Client: The target is the recombination protein RecR from Bacteroidota: MKFSSSLLENAVNELAKLPGVGKKTALRFVLHLLKQDEIQSNQLADSIKRLRSEIQFCSKCFNISDHVLCKVCSSPARKKRAGLCR

My starting minibinder is: QSAAEQLLDVARRNPDGPADDLIRLLDAKVEEGAGESSSLSPADKEELKAWLRRQAENHPDDRLLWLSVAEATVVFVEDMDEAARLAAEANQ

What is the site like?

Consultant: RecR offers hydrophobic side chains, including Met1, Phe3, Leu27, Leu31 and Leu34, beside positively charged Lys24, Arg28 and Lys35. The binder meets them mainly with its fourth and fifth helices. All structures and binding effects here come from computation, not measurement.

Client: My swaps are all in the binder, each mutant built on and compared with the working design, the best so far. Ala84 rests against RecR's Phe3. In which direction does alanine 84 to valine push binding?

Consultant: Nowhere; predicted binding stays about level. Valine also reaches RecR's Leu8 and Leu27, but that brings no evident benefit.

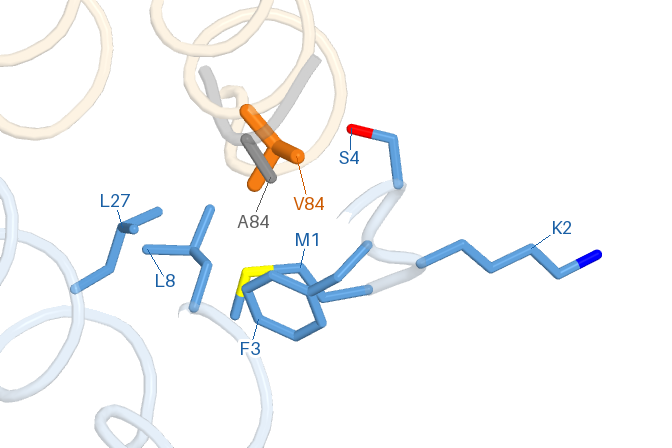
Alanine 84 to valine near RecR's Phe3, Leu8 and Leu27, with the old side chain gray, the new one orange and target residues blue. Throughout, dashed lines are the polar contacts of just the one model drawn; the text counts only contacts that most of the models share.

Client: Ala83 grazes RecR's Leu27, and Ala87 its Leu8 and Leu31. Should I prioritize alanine 83 to glutamate with alanine 87 to serine?

Consultant: No, predicted binding falls sharply, and no reliable bound arrangement emerges. Polar groups may be costly beside those leucines, though either swap could be responsible.

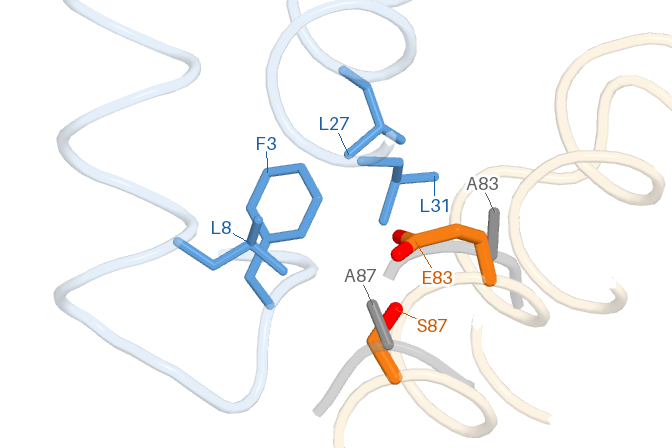
Alanine 83 to glutamate and alanine 87 to serine, with RecR's Leu8, Leu27 and Leu31.

Client: Glu71 touches RecR's Leu31 and forms a salt bridge with its Lys35. Is glutamate 71 to methionine favourable, alongside alanine 87 to leucine?

Consultant: Unfavourable, as predicted. Met71 meets RecR's Arg28, Leu31 and His32, and Leu87 its Phe3, Leu8 and Leu31. But the salt bridge goes, as do contacts from the binder's Arg63, Leu64 and Ala70, probably outweighing the added packing.

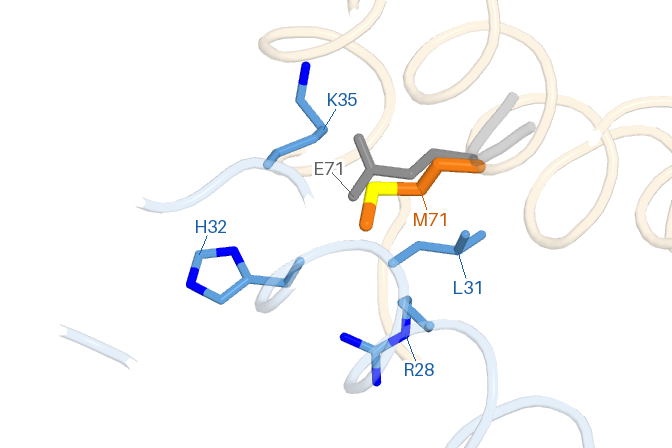
Glutamate 71 to methionine, with RecR's Arg28, Leu31, His32 and Lys35.

Client: Leu64 lies against RecR's Lys35, and Ala83 just skims its Leu27. Which way does leucine 64 to methionine with alanine 83 to tryptophan move binding?

Consultant: Steeply downward in the prediction, leaving the binder's placement uncertain. Tryptophan may be too bulky there, but its effect isn't isolated.

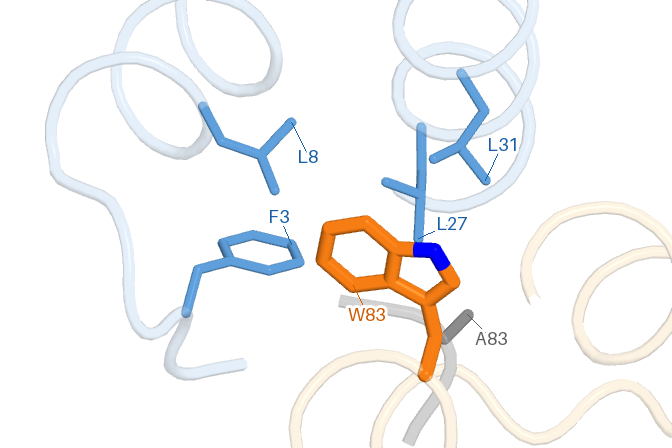
Alanine 83 to tryptophan, with RecR's Phe3, Leu8, Leu27 and Leu31.

Client: Val74 contacts RecR's Lys24, Leu27 and Arg28, and Val75 its Arg28. Is valine 74 to isoleucine with valine 75 to leucine a priority?

Consultant: No, expected binding falls. Ile74 adds RecR's Leu31, while Leu75 nearly loses Arg28. The larger pair may fit this surface less well.

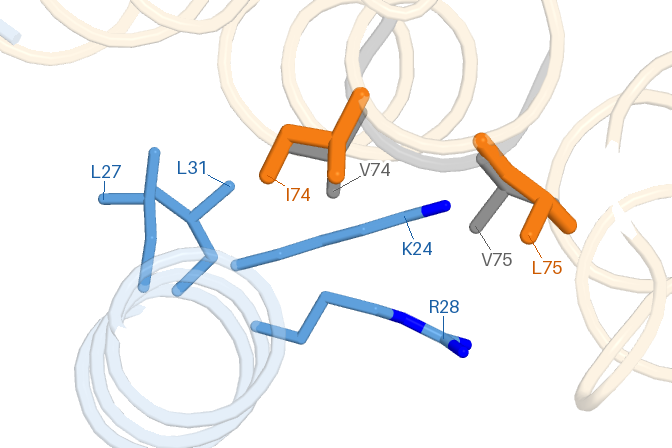
Valine 74 to isoleucine and valine 75 to leucine, with RecR's Lys24, Leu27, Arg28 and Leu31.

Client: Leu67 sits against RecR's Leu34 and Lys35. State whether leucine 67 to isoleucine is favourable.

Consultant: It looks neutral for predicted binding. Isoleucine keeps both contacts and adds RecR's Leu31, so either hydrophobic shape seems to serve.

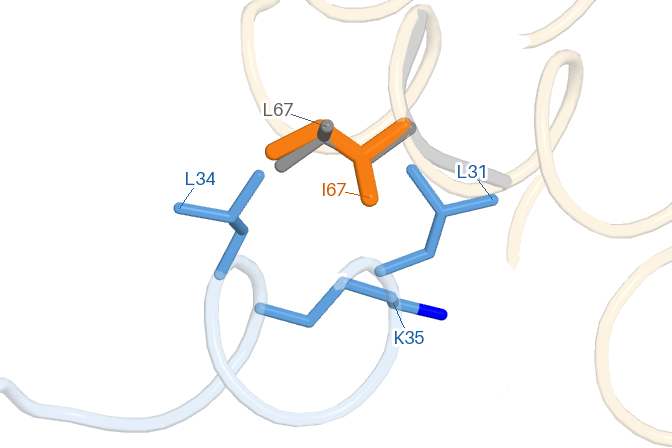
Leucine 67 to isoleucine, with RecR's Leu31, Leu34 and Lys35.

Client: Asp27 pairs with RecR's Lys35, and Met80 touches its Met1, Lys24 and Leu27. Where do aspartate 27 to glutamate and methionine 80 to tyrosine take binding?

Consultant: It stays about put in the prediction. Glu27 preserves the charge and salt bridge. Tyr80 keeps RecR's Met1 and Lys24 but loses Leu27, while the binder's Glu71 settles against Lys35; small changes may cancel.

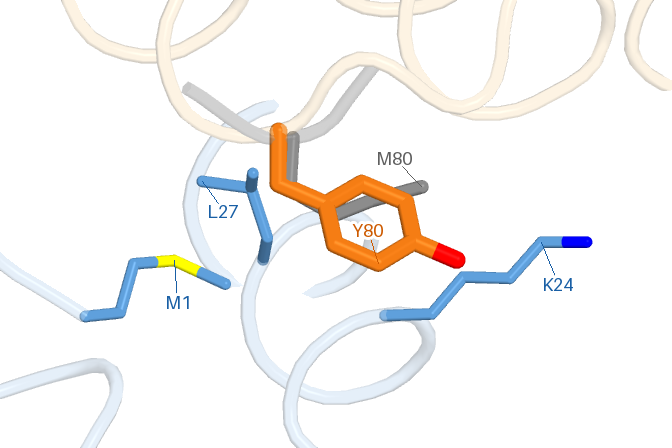
Methionine 80 to tyrosine, with RecR's Met1, Lys24 and Leu27.

Client: Arg63 hydrogen-bonds to the backbone of RecR's Leu34, Met80 has those same three contacts, and Asp81 brushes RecR's Met1. Should I prioritize arginine 63 to phenylalanine, methionine 80 to glutamine and aspartate 81 to tryptophan together?

Consultant: No, predicted binding drops heavily, without a trustworthy complex. Phenylalanine's side chain cannot make that hydrogen bond, and glutamine is polar for a greasy patch, but blame can't be assigned among three swaps.

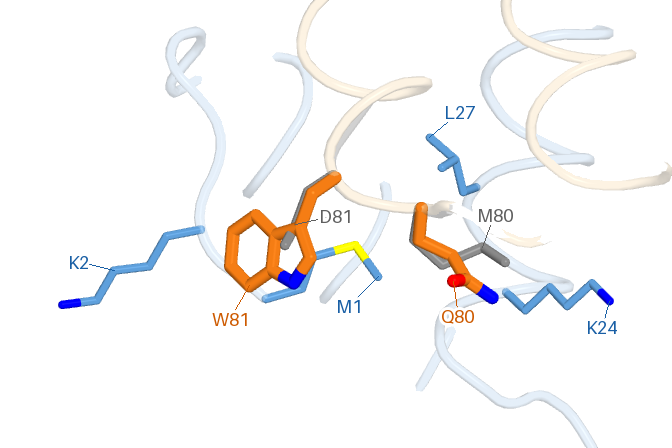
Methionine 80 to glutamine and aspartate 81 to tryptophan, with RecR's Met1, Lys24 and Leu27.

Client: At that same spot against RecR's Met1, Lys24 and Leu27, is methionine 80 to leucine favourable?

Consultant: Favourable: predicted binding rises, and this becomes the working design. Leucine keeps all three contacts and adds RecR's Lys23. Lysines have hydrocarbon stems, and a branched, less flexible side chain may nest better among them.

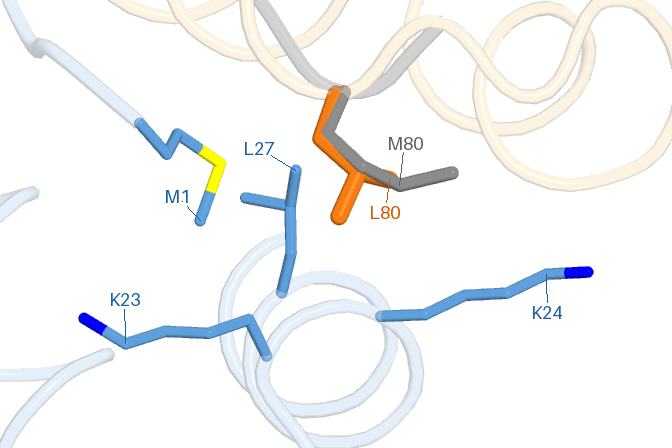
Methionine 80 to leucine, with RecR's Met1, Lys23, Lys24 and Leu27.

Client: Leu67 meets RecR's Leu34 and Lys35, Glu78 pairs with its Lys24, and Ala84 touches its Phe3. In which direction do leucine 67 to methionine, glutamate 78 to lysine and alanine 84 to lysine push binding?

Consultant: Far downward, by prediction. Met67 adds RecR's Leu31, and Lys84 trades Phe3 for Leu8, Leu27 and a salt bridge to Glu9. However, Lys78 puts positive charge beside RecR's Lys24, so repulsion replacing attraction is a plausible cause.

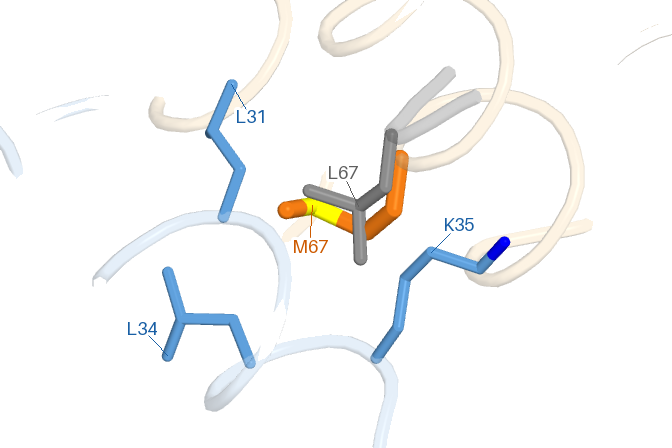
Leucine 67 to methionine, with RecR's Leu31, Leu34 and Lys35.

Client: Ser39, in a loop, has no lasting hold on RecR; Ala84 touches its Phe3; Ala88 grazes its Ser4, Ser5 and Leu8. Should I prioritize serine 39 to proline, alanine 84 to valine and alanine 88 to glutamate?

Consultant: Yes, predicted binding rises, and all three enter the working design. Glu88 lies against RecR's Phe3, Ser4 and Leu8, hydrogen-bonding to Ser4's side chain and the backbone of Ser4 and Ser5. Val84 meets RecR's Met1, Phe3 and Leu27; Pro39 makes no stable contact. Valine alone looked neutral earlier, so I suspect the glutamate, though this mutant doesn't isolate it.

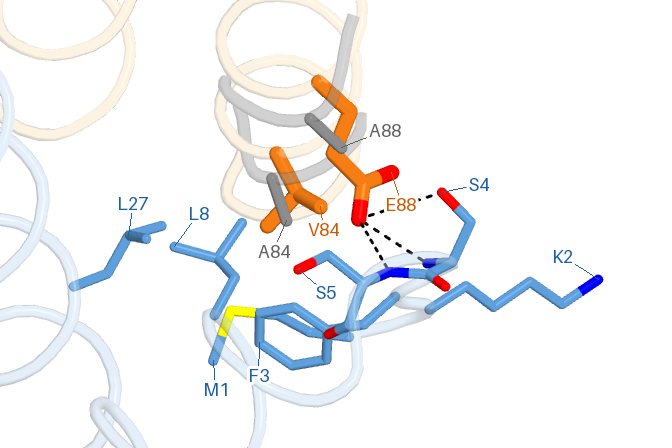
Alanine 88 to glutamate and alanine 84 to valine, with RecR's Met1, Phe3, Ser4, Ser5, Leu8 and Leu27.

Client: Ser68 hydrogen-bonds to RecR's Lys35, and Val84 and Glu88 sit as you describe. Are serine 68 to tyrosine, valine 84 to glycine and glutamate 88 to glutamine favourable together?

Consultant: Unfavourable for modelled binding. Tyr68 touches Lys35 without the hydrogen bond, Gly84 gives up most packing, and Gln88 loses the backbone bond to RecR's Ser5. The binder's Asp27 loses its salt bridge too, while its Glu71 gains one with RecR's Arg28 but leaves Leu31. Several losses probably add up.

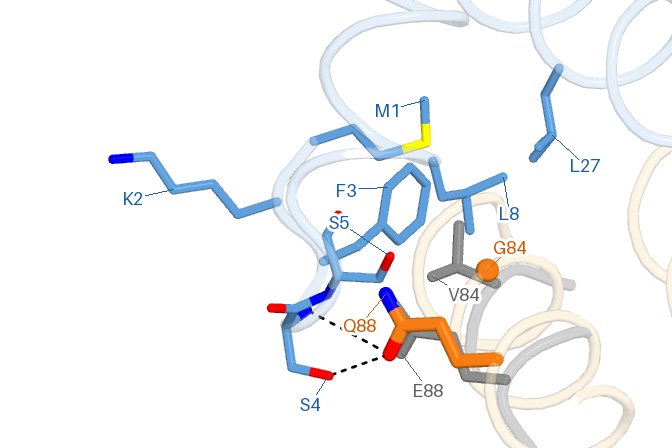
Glutamate 88 to glutamine and valine 84 to glycine, with RecR's Met1, Phe3, Ser4, Ser5 and Leu27.

Client: Val84 contacts RecR's Met1, Phe3 and Leu27. Which way does valine 84 to isoleucine move binding?

Consultant: Neither way, in the prediction. Isoleucine meets the same three residues, so its extra carbon seems tolerated but unnecessary. Valine stays.

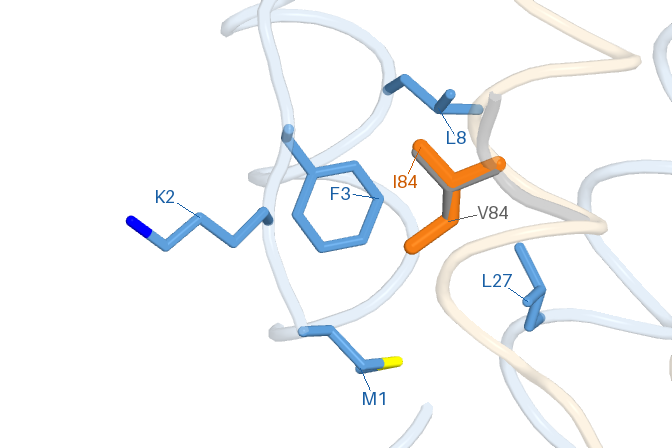
Valine 84 to isoleucine, with RecR's Met1, Phe3 and Leu27.

Client: Asp27 forms a salt bridge with RecR's Lys35, and Asn91 has no consistent contact. Should I prioritize aspartate 27 to serine with asparagine 91 to isoleucine?

Consultant: Yes, expected binding improves, and both join the working design. Ser27 hydrogen-bonds to Lys35, the binder's Glu71 now also lies against that lysine, and Ile91 brushes RecR's Leu34. The salt bridge from position 27 seems dispensable, but these contacts don't clearly explain the gain.

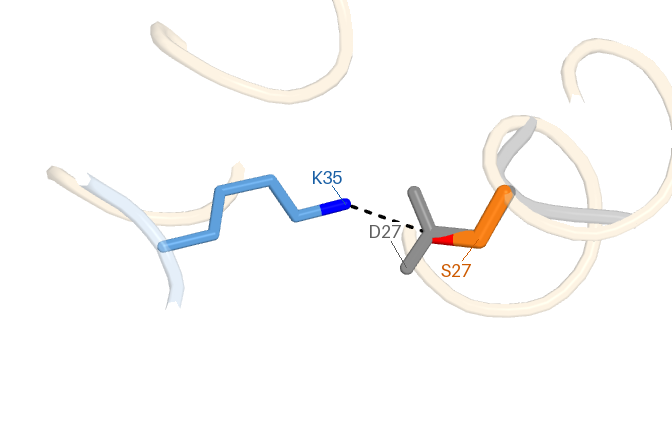
Aspartate 27 to serine, with RecR's Lys35.

Client: Glu71 touches RecR's Leu31 and Lys35, pairing with the lysine's charge. State whether glutamate 71 to asparagine is favourable.

Consultant: Unfavourable; predicted binding weakens. Shorter, uncharged asparagine keeps Leu31 but loses Lys35 entirely. With only one swap, this suggests that glutamate's reach, charge or both matter.

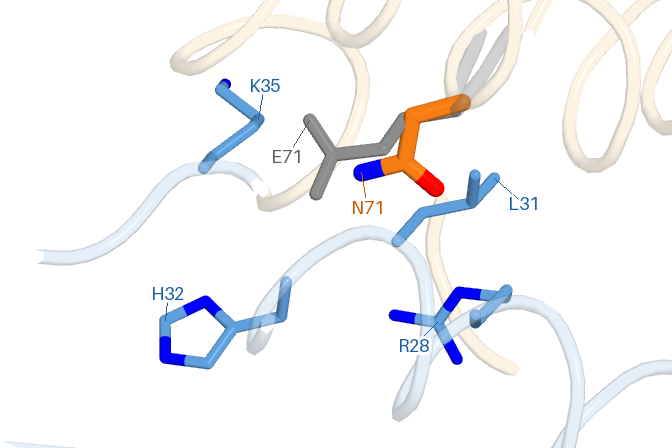
Glutamate 71 to asparagine, with RecR's Leu31 and Lys35.

Client: Leu67 contacts RecR's Leu34 and Lys35, while Glu71 and Glu78 pair with its Lys35 and Lys24. Where do leucine 67 to tyrosine, glutamate 71 to glutamine and glutamate 78 to lysine send binding?

Consultant: Sharply downward, as computed. Tyr67 keeps both contacts and Gln71 hydrogen-bonds to Lys35, but both salt bridges vanish and Lys78 again faces Lys24. Worse charge matching is the likely reason.

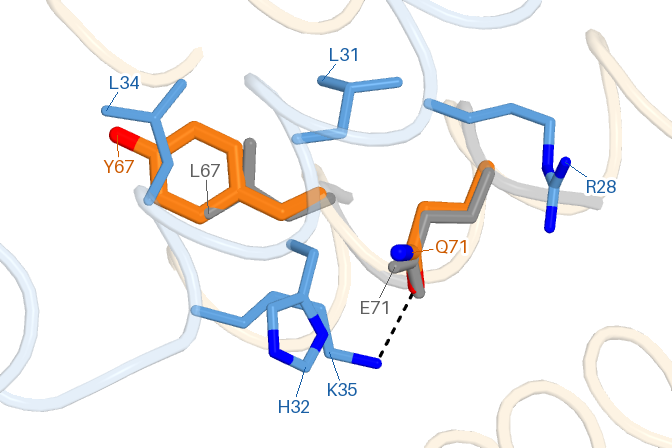
Glutamate 71 to glutamine and leucine 67 to tyrosine, with RecR's Leu31, Leu34 and Lys35.

Client: Ala70 touches RecR's Leu31, Val75 now only skims its Lys24 and Arg28, and Leu80 nests among its Met1, Lys23, Lys24 and Leu27. Should I prioritize alanine 70 to leucine, valine 75 to threonine and leucine 80 to aspartate?

Consultant: No, predicted binding falls a long way, with no dependable placement on RecR. Aspartate may spoil hydrophobic packing despite the nearby lysines, or Leu70 may crowd the interface.

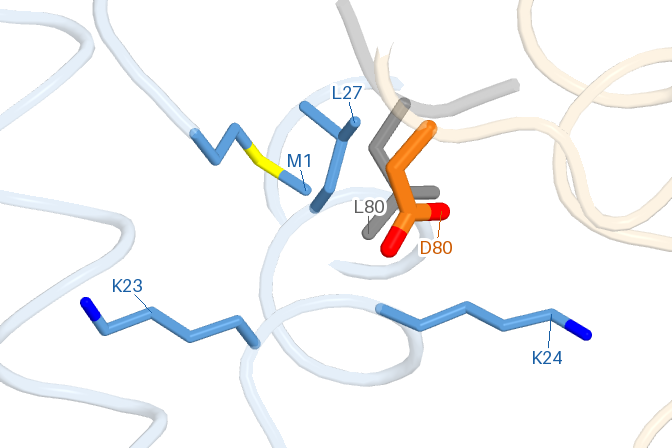
Leucine 80 to aspartate, with RecR's Met1, Lys23, Lys24 and Leu27.

Client: Glu88 touches RecR's Phe3, Ser4 and Leu8 and hydrogen-bonds to its Ser4 and Ser5. Is glutamate 88 to isoleucine favourable?

Consultant: Unfavourable, the prediction says. Isoleucine touches only Ser5 and makes none of those bonds, and the binder's Leu80 and Val84 lose RecR's Met1. Despite some gains elsewhere, glutamate's hydrogen bonds appear to help anchor this end.

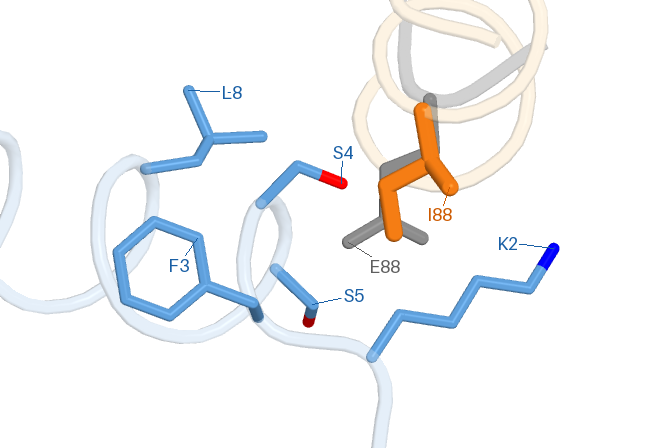
Glutamate 88 to isoleucine, with RecR's Phe3, Ser4, Ser5 and Leu8.

Client: Which design comes out best overall?

Consultant: The one carrying Ser27, Pro39, Leu80, Val84, Glu88 and Ile91. Its predicted binding is far better than at the start, with a confidently modelled interface: QSAAEQLLDVARRNPDGPADDLIRLLSAKVEEGAGESSPLSPADKEELKAWLRRQAENHPDDRLLWLSVAEATVVFVEDLDEAVRLAEEAIQ

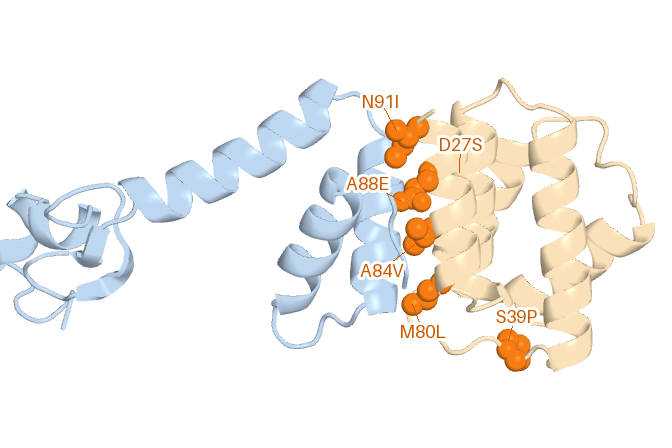
The final complex, with RecR pale blue, the binder pale orange and side chains that differ from the start as orange spheres.

Client: So what does RecR want from a binder?

Consultant: The predictions favor a hydrophobic middle with well-placed polar anchors. Binder Leu80 and valine or isoleucine at 84 cover the patch around RecR's Met1, Phe3 and Leu27. Binder Ala70, Val74 and leucine or isoleucine at 67 follow RecR's Leu27, Leu31 and Leu34.

They favor glutamate at 71 for RecR's Lys35, at 78 for its Lys24, and at 88 for its Ser4 and Ser5. Binder Ser27 and Ser68 supply further hydrogen bonds to that Lys35, with Leu64 alongside.

Avoid giving up Glu71 or Glu88, since single swaps at each lower predicted binding. On evidence from combined swaps only, also avoid lysine at 78, polar residues at 80, and bulk or charge at 83. Extra contacts alone do not reliably improve the prediction.